Interviewer: The target is a bacterial response regulatory domain-containing protein: MDAVVFTKSRQEYGMLSGILADESPGMRVSQGSMDGHYHLEHKYDIVVVGVDGAQGMELVCAYRERFGDALVIWITDDPYFAGVAIRTHIFDFIVRPLAESRFRETVRKLMAGKTDSWQRMPACWRGMEIDCL

The starting binder is a nanobody, numbered sequentially along its chain: QVQLVESGGGLVQAGGTLKLSCAASGSIASLVLVAWYRQAPGKQRELVASIRRSGYIFYADSVKGRFTISKDNAENTLYLRMNSLKPEDTAVYYCKALYITYTELLSYWGQGTQVTVSS

Co-folded model of the target and the binder:
């Protein structure tokens, strides 16, 4: 099982990749390129996008468009992207600040064979993006 | 390669309306998304609105209810109708197309069109 993590923070990469490794024995975790040329020839089972703003939204949309069965976890500082997350059918959508326990919960659900966690998003995200902060 | 050329910018009074156009040299029907961005002096470029291939539309919170994005696939043209313009909408507006090859995610940008909203 392969995972890729996109984040601009070395500290965040260490934390996210550490949780993935702890909860998923034998998982290979790679750091995604942040140079704006995202390579799409390799299908990752798990894609973690910890990139804020429109760049993160574009990457999420592109991966889901290219690899319709990839499990995408999207971490962003912008709760207004919740509508995009629902329409893209990602595995989970997390608004910063990121708690380690919140990401660990997501990974545990993923490893338990859950393939659709959007119904577990707060009800305010599934049609109402603004007041979930 | 896709070339994008914006037009329709200009000077307008607050409360006014402008319609921006972005002509593409190739098909926009199958792109991952097409979008308008803007950059005000001294600020980073920000997303204004986008349309996905599926037709799903996203608006930045600052423009919801005032701006309308649309596209015409037959004419390969993206539009932004801007109503109730405010001085804080003053920026260079850029058209963007997001394309996937088999191996890469590629972005194409227009040259930009200036919008100036006077108080």
């Amino acid at each position: 099982m392969d995972a890729v993590v996109f984040t601009k923070s070395r500290q965040e990469y260490g934390m996210l990749s550490g949780i993935l490794a702890d909860e998923s024995p034998g998982m290979r975790v790679s750091q995604g390129s942040m140079d704006g040329h995202y390579h799409l020839e390799h299908k990752y089972d798990i894609v973690v996008v910890g990139v804020d703003g429109a760049q993160g939204m574009e990457l999420v949309c592109a991966y889901r468009e290219r690899f319709g069965d990839a499990l995408v976890i999207w971490i962003t500082d912008d709760p207004y992207f919740a509508g995009v997350a629902i329409r893209t059918h990602i595995f989970d959508f997390i608004v910063r600040p990121l708690a380690e326990s919140r990401f660990r919960e997501t990974v545990r659900k993923l490893m338990a064979g859950k393939t659709d966690s959007w119904q577990r998003m707060p009800a305010c995200w599934r049609g109402m993006e603004i007041d979930c902060l | 390669q896709v070339q994008l050329v914006e037009s329709g910018g200009g000077l307008v009074q607050a409360g006014g309306t402008l319609k921006l156009s972005c002509a593409a040299s190739g098909s926009i029907a199958s792109l991952v998304l097409v979008a308008w961005y803007r950059q005000a002096p001294g600020k980073q470029r920000e997303l204004v609105a986008s349309i996905r291939r599926s037709g799903y539309i996203f608006y930045a919170d600052s423009v919801k209810g005032r701006f309308t994005i649309s596209k015409d696939n037959a004419e390969n043209t993206l539009y932004l109708r801007m109503n109730s313009l405010k001085p804080e909408d003053t920026a260079v507006y850029y058209c963007k197309a997001l394309y996937i090859t088999y191996t890469e995610l590629l972005s194409y940008w227009g040259q930009g069109t200036q919008v100036t909203v006077s108080s």

Where do they meet?

Designer: Mainly on the target's helices, at residues from Ala54 to Arg66 and Tyr80 to Thr88, and on a loop bearing Tyr38 and Leu40. All three of the nanobody's CDR loops and some framework take part. The structures are predictions, and every outcome is computed from them rather than measured. Each mutant is compared with the best design so far, the template.

Interviewer: What does glutamate in place of the binder's Arg52 do?

Designer: This CDR2 arginine rests against the target's Cys61 and hydrogen-bonds to Thr88. Predicted affinity is essentially unchanged, so the template stays. Glutamate only grazes those residues and Val84, suggesting that the positive charge is dispensable.

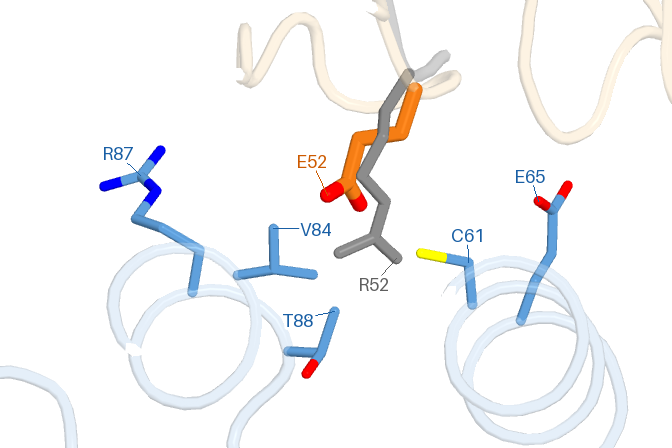
Glutamate in place of Arg52 near the target's Cys61 and Thr88, with the old side chain gray, the new one orange and target residues blue. Throughout, dashed lines are the polar contacts of just the one model drawn; the text follows the consensus of the predictions, so the two can differ.

Interviewer: And threonine in place of Tyr56, also in CDR2?

Designer: The tyrosine lies against the target's Val84 and Arg87 and hydrogen-bonds to the Val84 backbone. The result is a large predicted loss. No reliable binding arrangement emerges, so I can only infer that a small polar group suits this patch poorly.

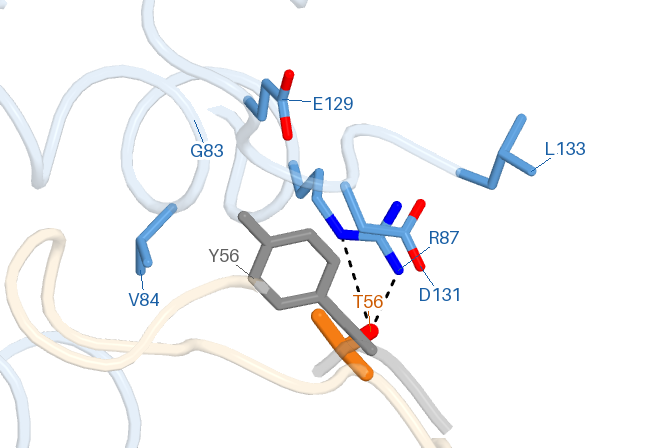
Threonine in place of Tyr56, with the target's Gly83, Val84 and Arg87.

Interviewer: What about arginine in place of Tyr56?

Designer: With those same tyrosine contacts at stake, the modelled interaction gets much weaker. The complex is again uncertain, though a positive charge beside the target's Arg87 could be repelled.

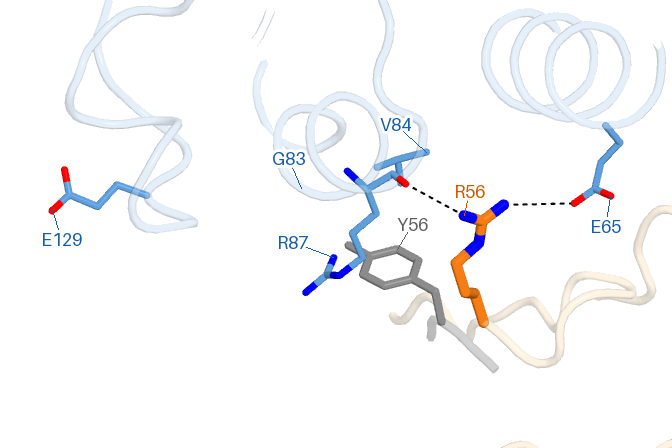
Arginine in place of Tyr56, near the target's Val84 and Arg87.

Interviewer: How does glutamine in place of Arg52 fare?

Designer: It replaces the arginine touching the target's Cys61 and Thr88. Predicted affinity increases, and this mutant becomes the template. Glutamine keeps the Cys61 contact without the Thr88 hydrogen bond. A neutral side chain may suit this uncharged spot better than either charge.

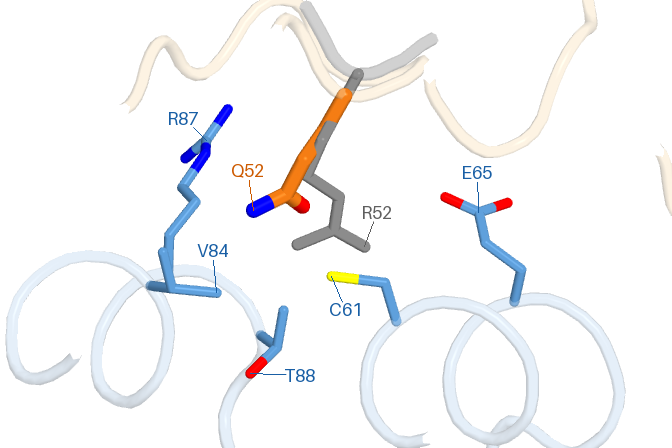
Glutamine in place of Arg52, with the target's Cys61, Val84 and Thr88.

Interviewer: On that template, what of lysine in place of Tyr56?

Designer: The tyrosine now covers the target's Gly83, Val84 and Arg87. Predicted affinity decreases sharply. The nanobody cannot be placed with confidence, but the result fits the idea that positive charge is unwelcome near the target's Arg87.

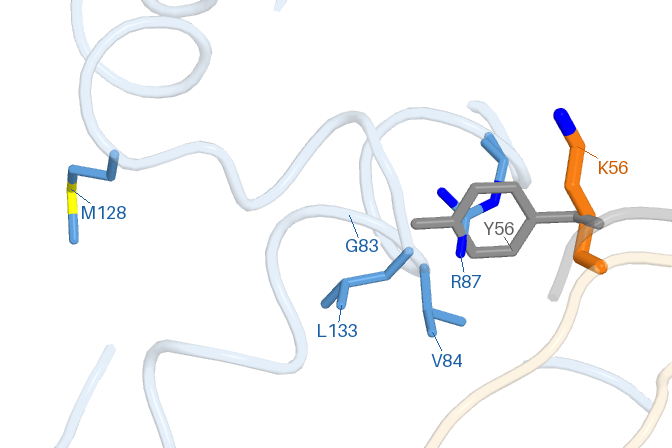
Lysine in place of Tyr56, beside the target's Gly83, Val84 and Arg87.

Interviewer: And asparagine in place of the binder's Phe58?

Designer: This CDR2 ring nestles against the target's Tyr80, Phe81 and Val84. The replacement brings a predicted loss. Asparagine retains only Val84, while the binder's Leu47 picks up the target's Met57. A small amide probably cannot substitute for a ring among aromatic neighbours.

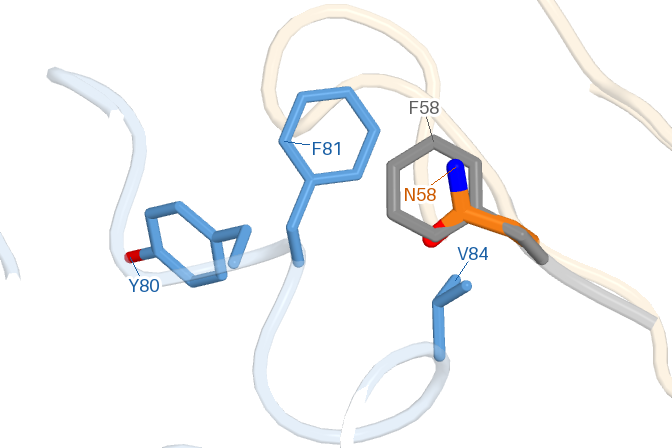
Asparagine in place of Phe58, with the target's Tyr80, Phe81 and Val84.

Interviewer: Suppose we combine phenylalanine in place of Leu33 with proline in place of Phe58?

Designer: Leu33, in CDR1, touches the target's Met57, and Phe58 meets the aromatic patch just described. The modelled interaction gets far weaker, with no dependable structure to inspect. Proline removes the ring and a backbone hydrogen-bond donor, while phenylalanine adds bulk, but this pair cannot show which matters.

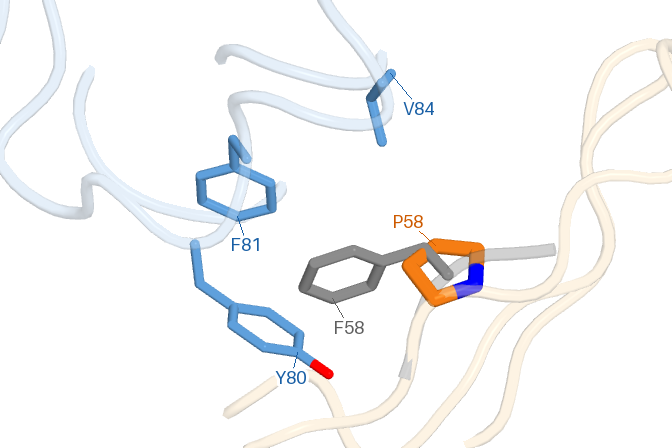
Proline in place of Phe58, near the target's Tyr80, Phe81 and Val84.

Interviewer: In CDR3, what about glycine in place of both Thr103 and Ser107?

Designer: Thr103 makes a backbone-to-backbone hydrogen bond with the target's Leu40 and touches Glu41. Ser107 has no consistent target contact. Together they give a predicted gain, and both glycines enter the template. Gly103 keeps the Leu40 bond, and Gly107 has no stable contact either. The binder's Leu105 gains a backbone bond with the target's Tyr38, while the binder's Tyr102 loses its bond to the target's Arg66. Added flexibility may let the two loops pair more comfortably, though neither glycine can be credited alone.

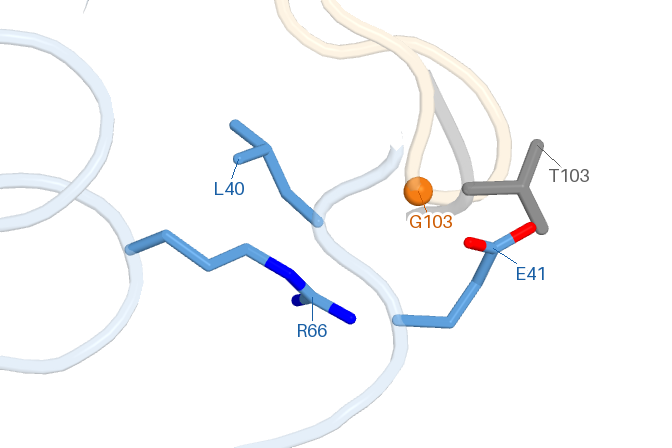
Glycine in place of Thr103, with the target's Leu40, Glu41 and Arg66.

Interviewer: What happens with tyrosine in place of Arg53 plus glutamate in place of Gly103?

Designer: Arg53, in CDR2, forms a salt bridge with the target's Glu65, and Gly103 bonds to the Leu40 backbone. There is a large predicted loss. Tyrosine merely brushes Glu65. Glu103 keeps the Leu40 bond, but the binder's Leu105 loses its Tyr38 bond as Tyr102 regains its bond to the target's Arg66. The missing salt bridge, a negative charge near the target's Glu41, or both could be responsible.

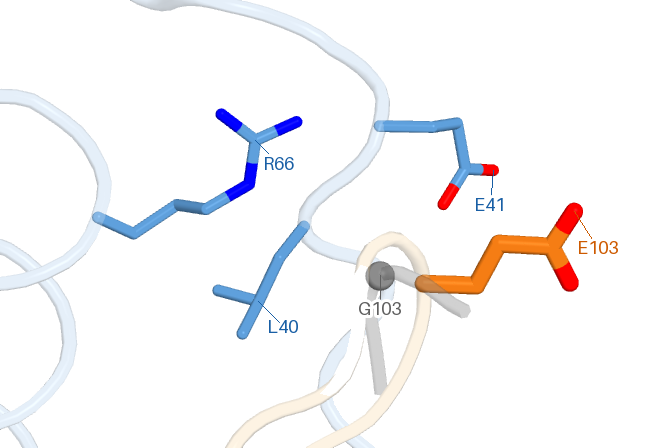
Glutamate in place of Gly103, near the target's Leu40, Glu41 and Arg66.

Interviewer: And arginine in place of the binder's Ser50?

Designer: This CDR2 serine makes only glancing contact with the target's Met57. Predicted affinity decreases steeply, and the prediction settles on no trustworthy arrangement. Presumably a long, charged side chain has no room against this hydrophobic surface.

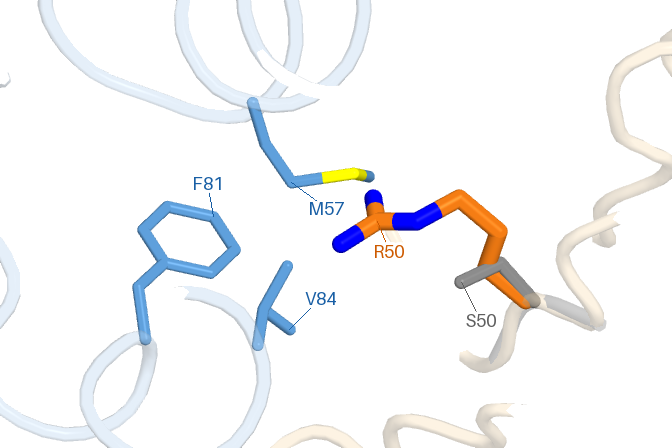
Arginine in place of Ser50, overlaid on the template's pose, with the target's Met57, Phe81 and Val84.

Interviewer: What does valine in place of Leu33 do?

Designer: In this template the leucine leans on the target's Met57 and Glu58. The modelled interaction gets much weaker. Valine touches Cys61 instead, and the binder's Lys96 no longer sits snugly against the target's Glu58. Valine is also hydrophobic, but seems too short to fill the same space.

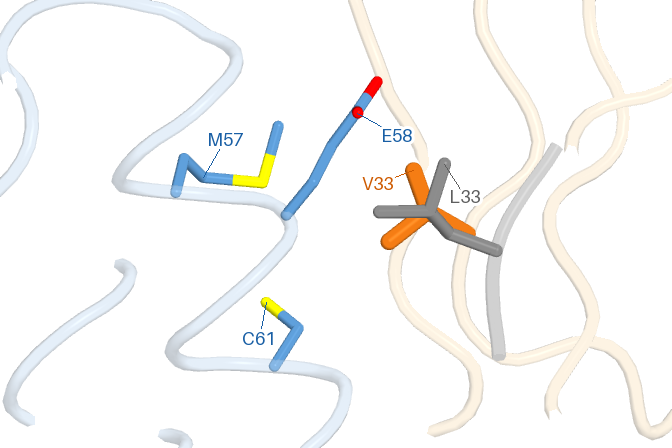
Valine in place of Leu33, with the target's Met57, Glu58 and Cys61.

Interviewer: How about phenylalanine in place of Leu105, in CDR3?

Designer: The leucine sits among the target's Tyr38, Leu59 and Ala62, with its backbone bonded to Tyr38. A large predicted loss follows. Phenylalanine keeps those neighbours and adds Leu40, and the binder's Val32 reaches the target's Glu65, but the backbone bond disappears. The bigger ring may push the loop out of alignment.

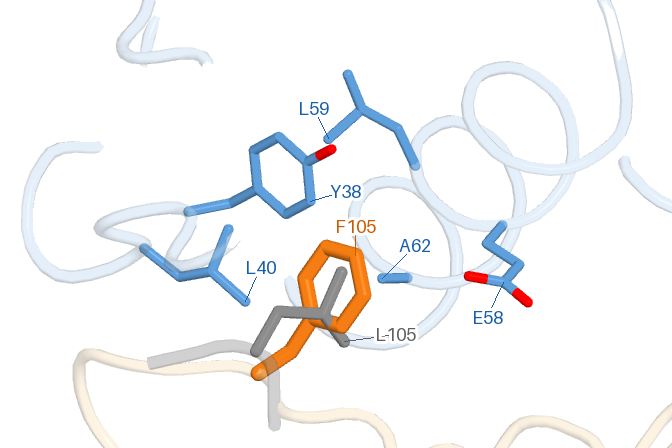
Phenylalanine in place of Leu105, among the target's Tyr38, Leu40, Leu59 and Ala62.

Interviewer: And tyrosine in place of Gly103?

Designer: The glycine's contact is its backbone bond with the target's Leu40. Predicted affinity decreases greatly. Tyrosine lies against the target's Glu41, and the binder's Val32 meets the target's Glu65, but the Leu40 bond is gone. Here too, bulk appears to disturb backbone pairing.

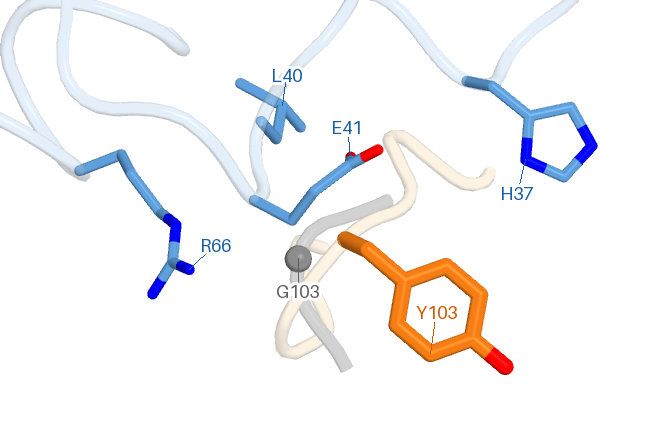
Tyrosine in place of Gly103, near the target's Leu40 and Glu41.

Interviewer: What about phenylalanine in place of Leu33, on its own?

Designer: The leucine's partners are still the target's Met57 and Glu58. The modelled interaction gets far weaker. Phenylalanine touches both, and the binder's Leu47 gains contact with Met57, so the contacts don't explain it. Taken with valine, this suggests that leucine's particular size and shape matter.

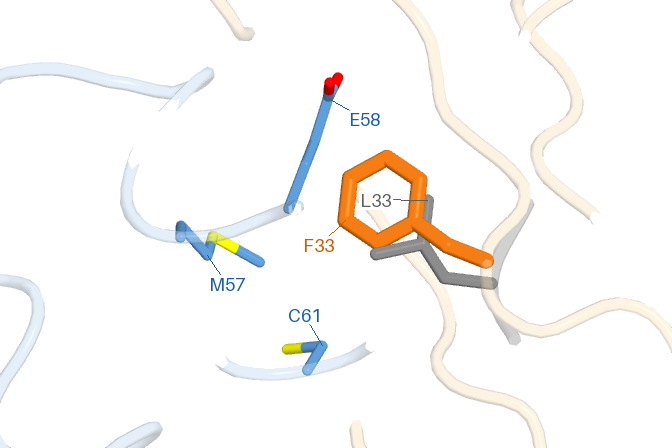
Phenylalanine in place of Leu33, with the target's Met57, Glu58 and Cys61.

Interviewer: And valine in place of Tyr56?

Designer: The tyrosine spans the target's Gly83, Val84 and Arg87. Predicted affinity increases, so valine joins the template. It touches only Arg87, but elsewhere the binder's Gln52 hydrogen-bonds to the target's Thr88, its Asp61 hydrogen-bonds to the target's Tyr80, and its Glu104 meets the target's His39. A compact nonpolar group may let the interface settle. Similarly sized threonine gives a large predicted loss, which points to its hydroxyl, although that mutant also still carries Arg52.

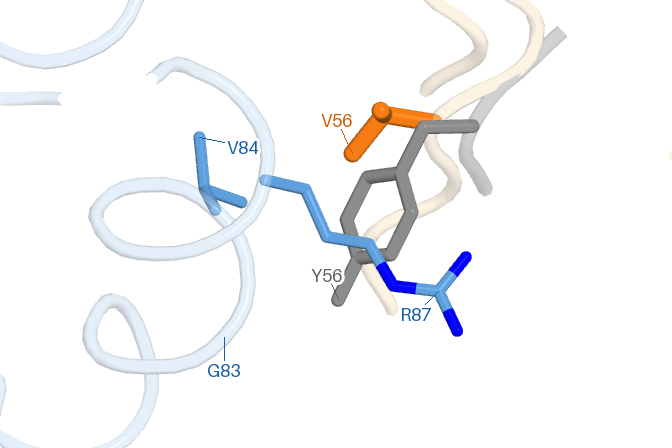
Valine in place of Tyr56, with the target's Gly83, Val84 and Arg87.

Interviewer: Which design comes out best overall?

Designer: That one, with a large predicted gain over the start and a confidently modelled interface. It has glutamine in place of Arg52, valine in place of Tyr56, and glycine in place of both Thr103 and Ser107: QVQLVESGGGLVQAGGTLKLSCAASGSIASLVLVAWYRQAPGKQRELVASIQRSGVIFYADSVKGRFTISKDNAENTLYLRMNSLKPEDTAVYYCKALYITYGELLGYWGQGTQVTVSS

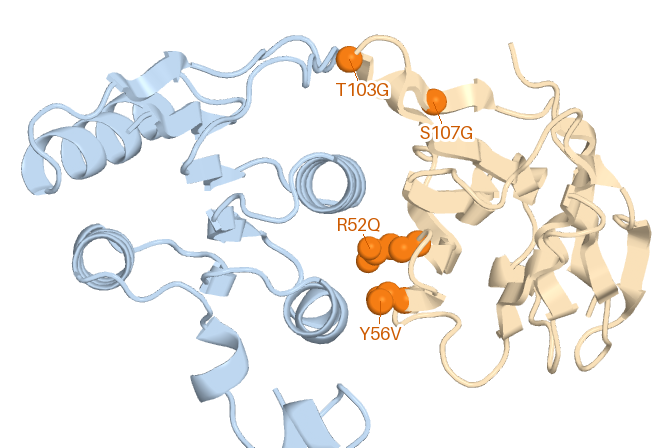
The final complex, with the target pale blue, the binder pale orange and the side chains that differ from the start as orange spheres.

Interviewer: So what does this target want from a binder?

Designer: The predictions favor closely fitted hydrophobic side chains: the binder's Leu33 against the target's Met57, Phe58 against Tyr80, Phe81 and Val84, and valine at 56 beside Arg87. Neutral glutamine suits position 52, near the target's Cys61 and Thr88.

In CDR3 they favor backbone pairing with the target's Leu40 and Tyr38, through the binder's Gly103 and Leu105, with glycine at 107 as well. The best design also keeps salt bridges from its Arg53 and Lys96 to the target's Glu65 and Glu58, respectively, though no mutant tests either alone.

On the binder, the predictions argue against positive charge at 50 or 56, threonine at 56, losing the ring at 58, shortening Leu33, and aromatic bulk at 33, 103 or 105.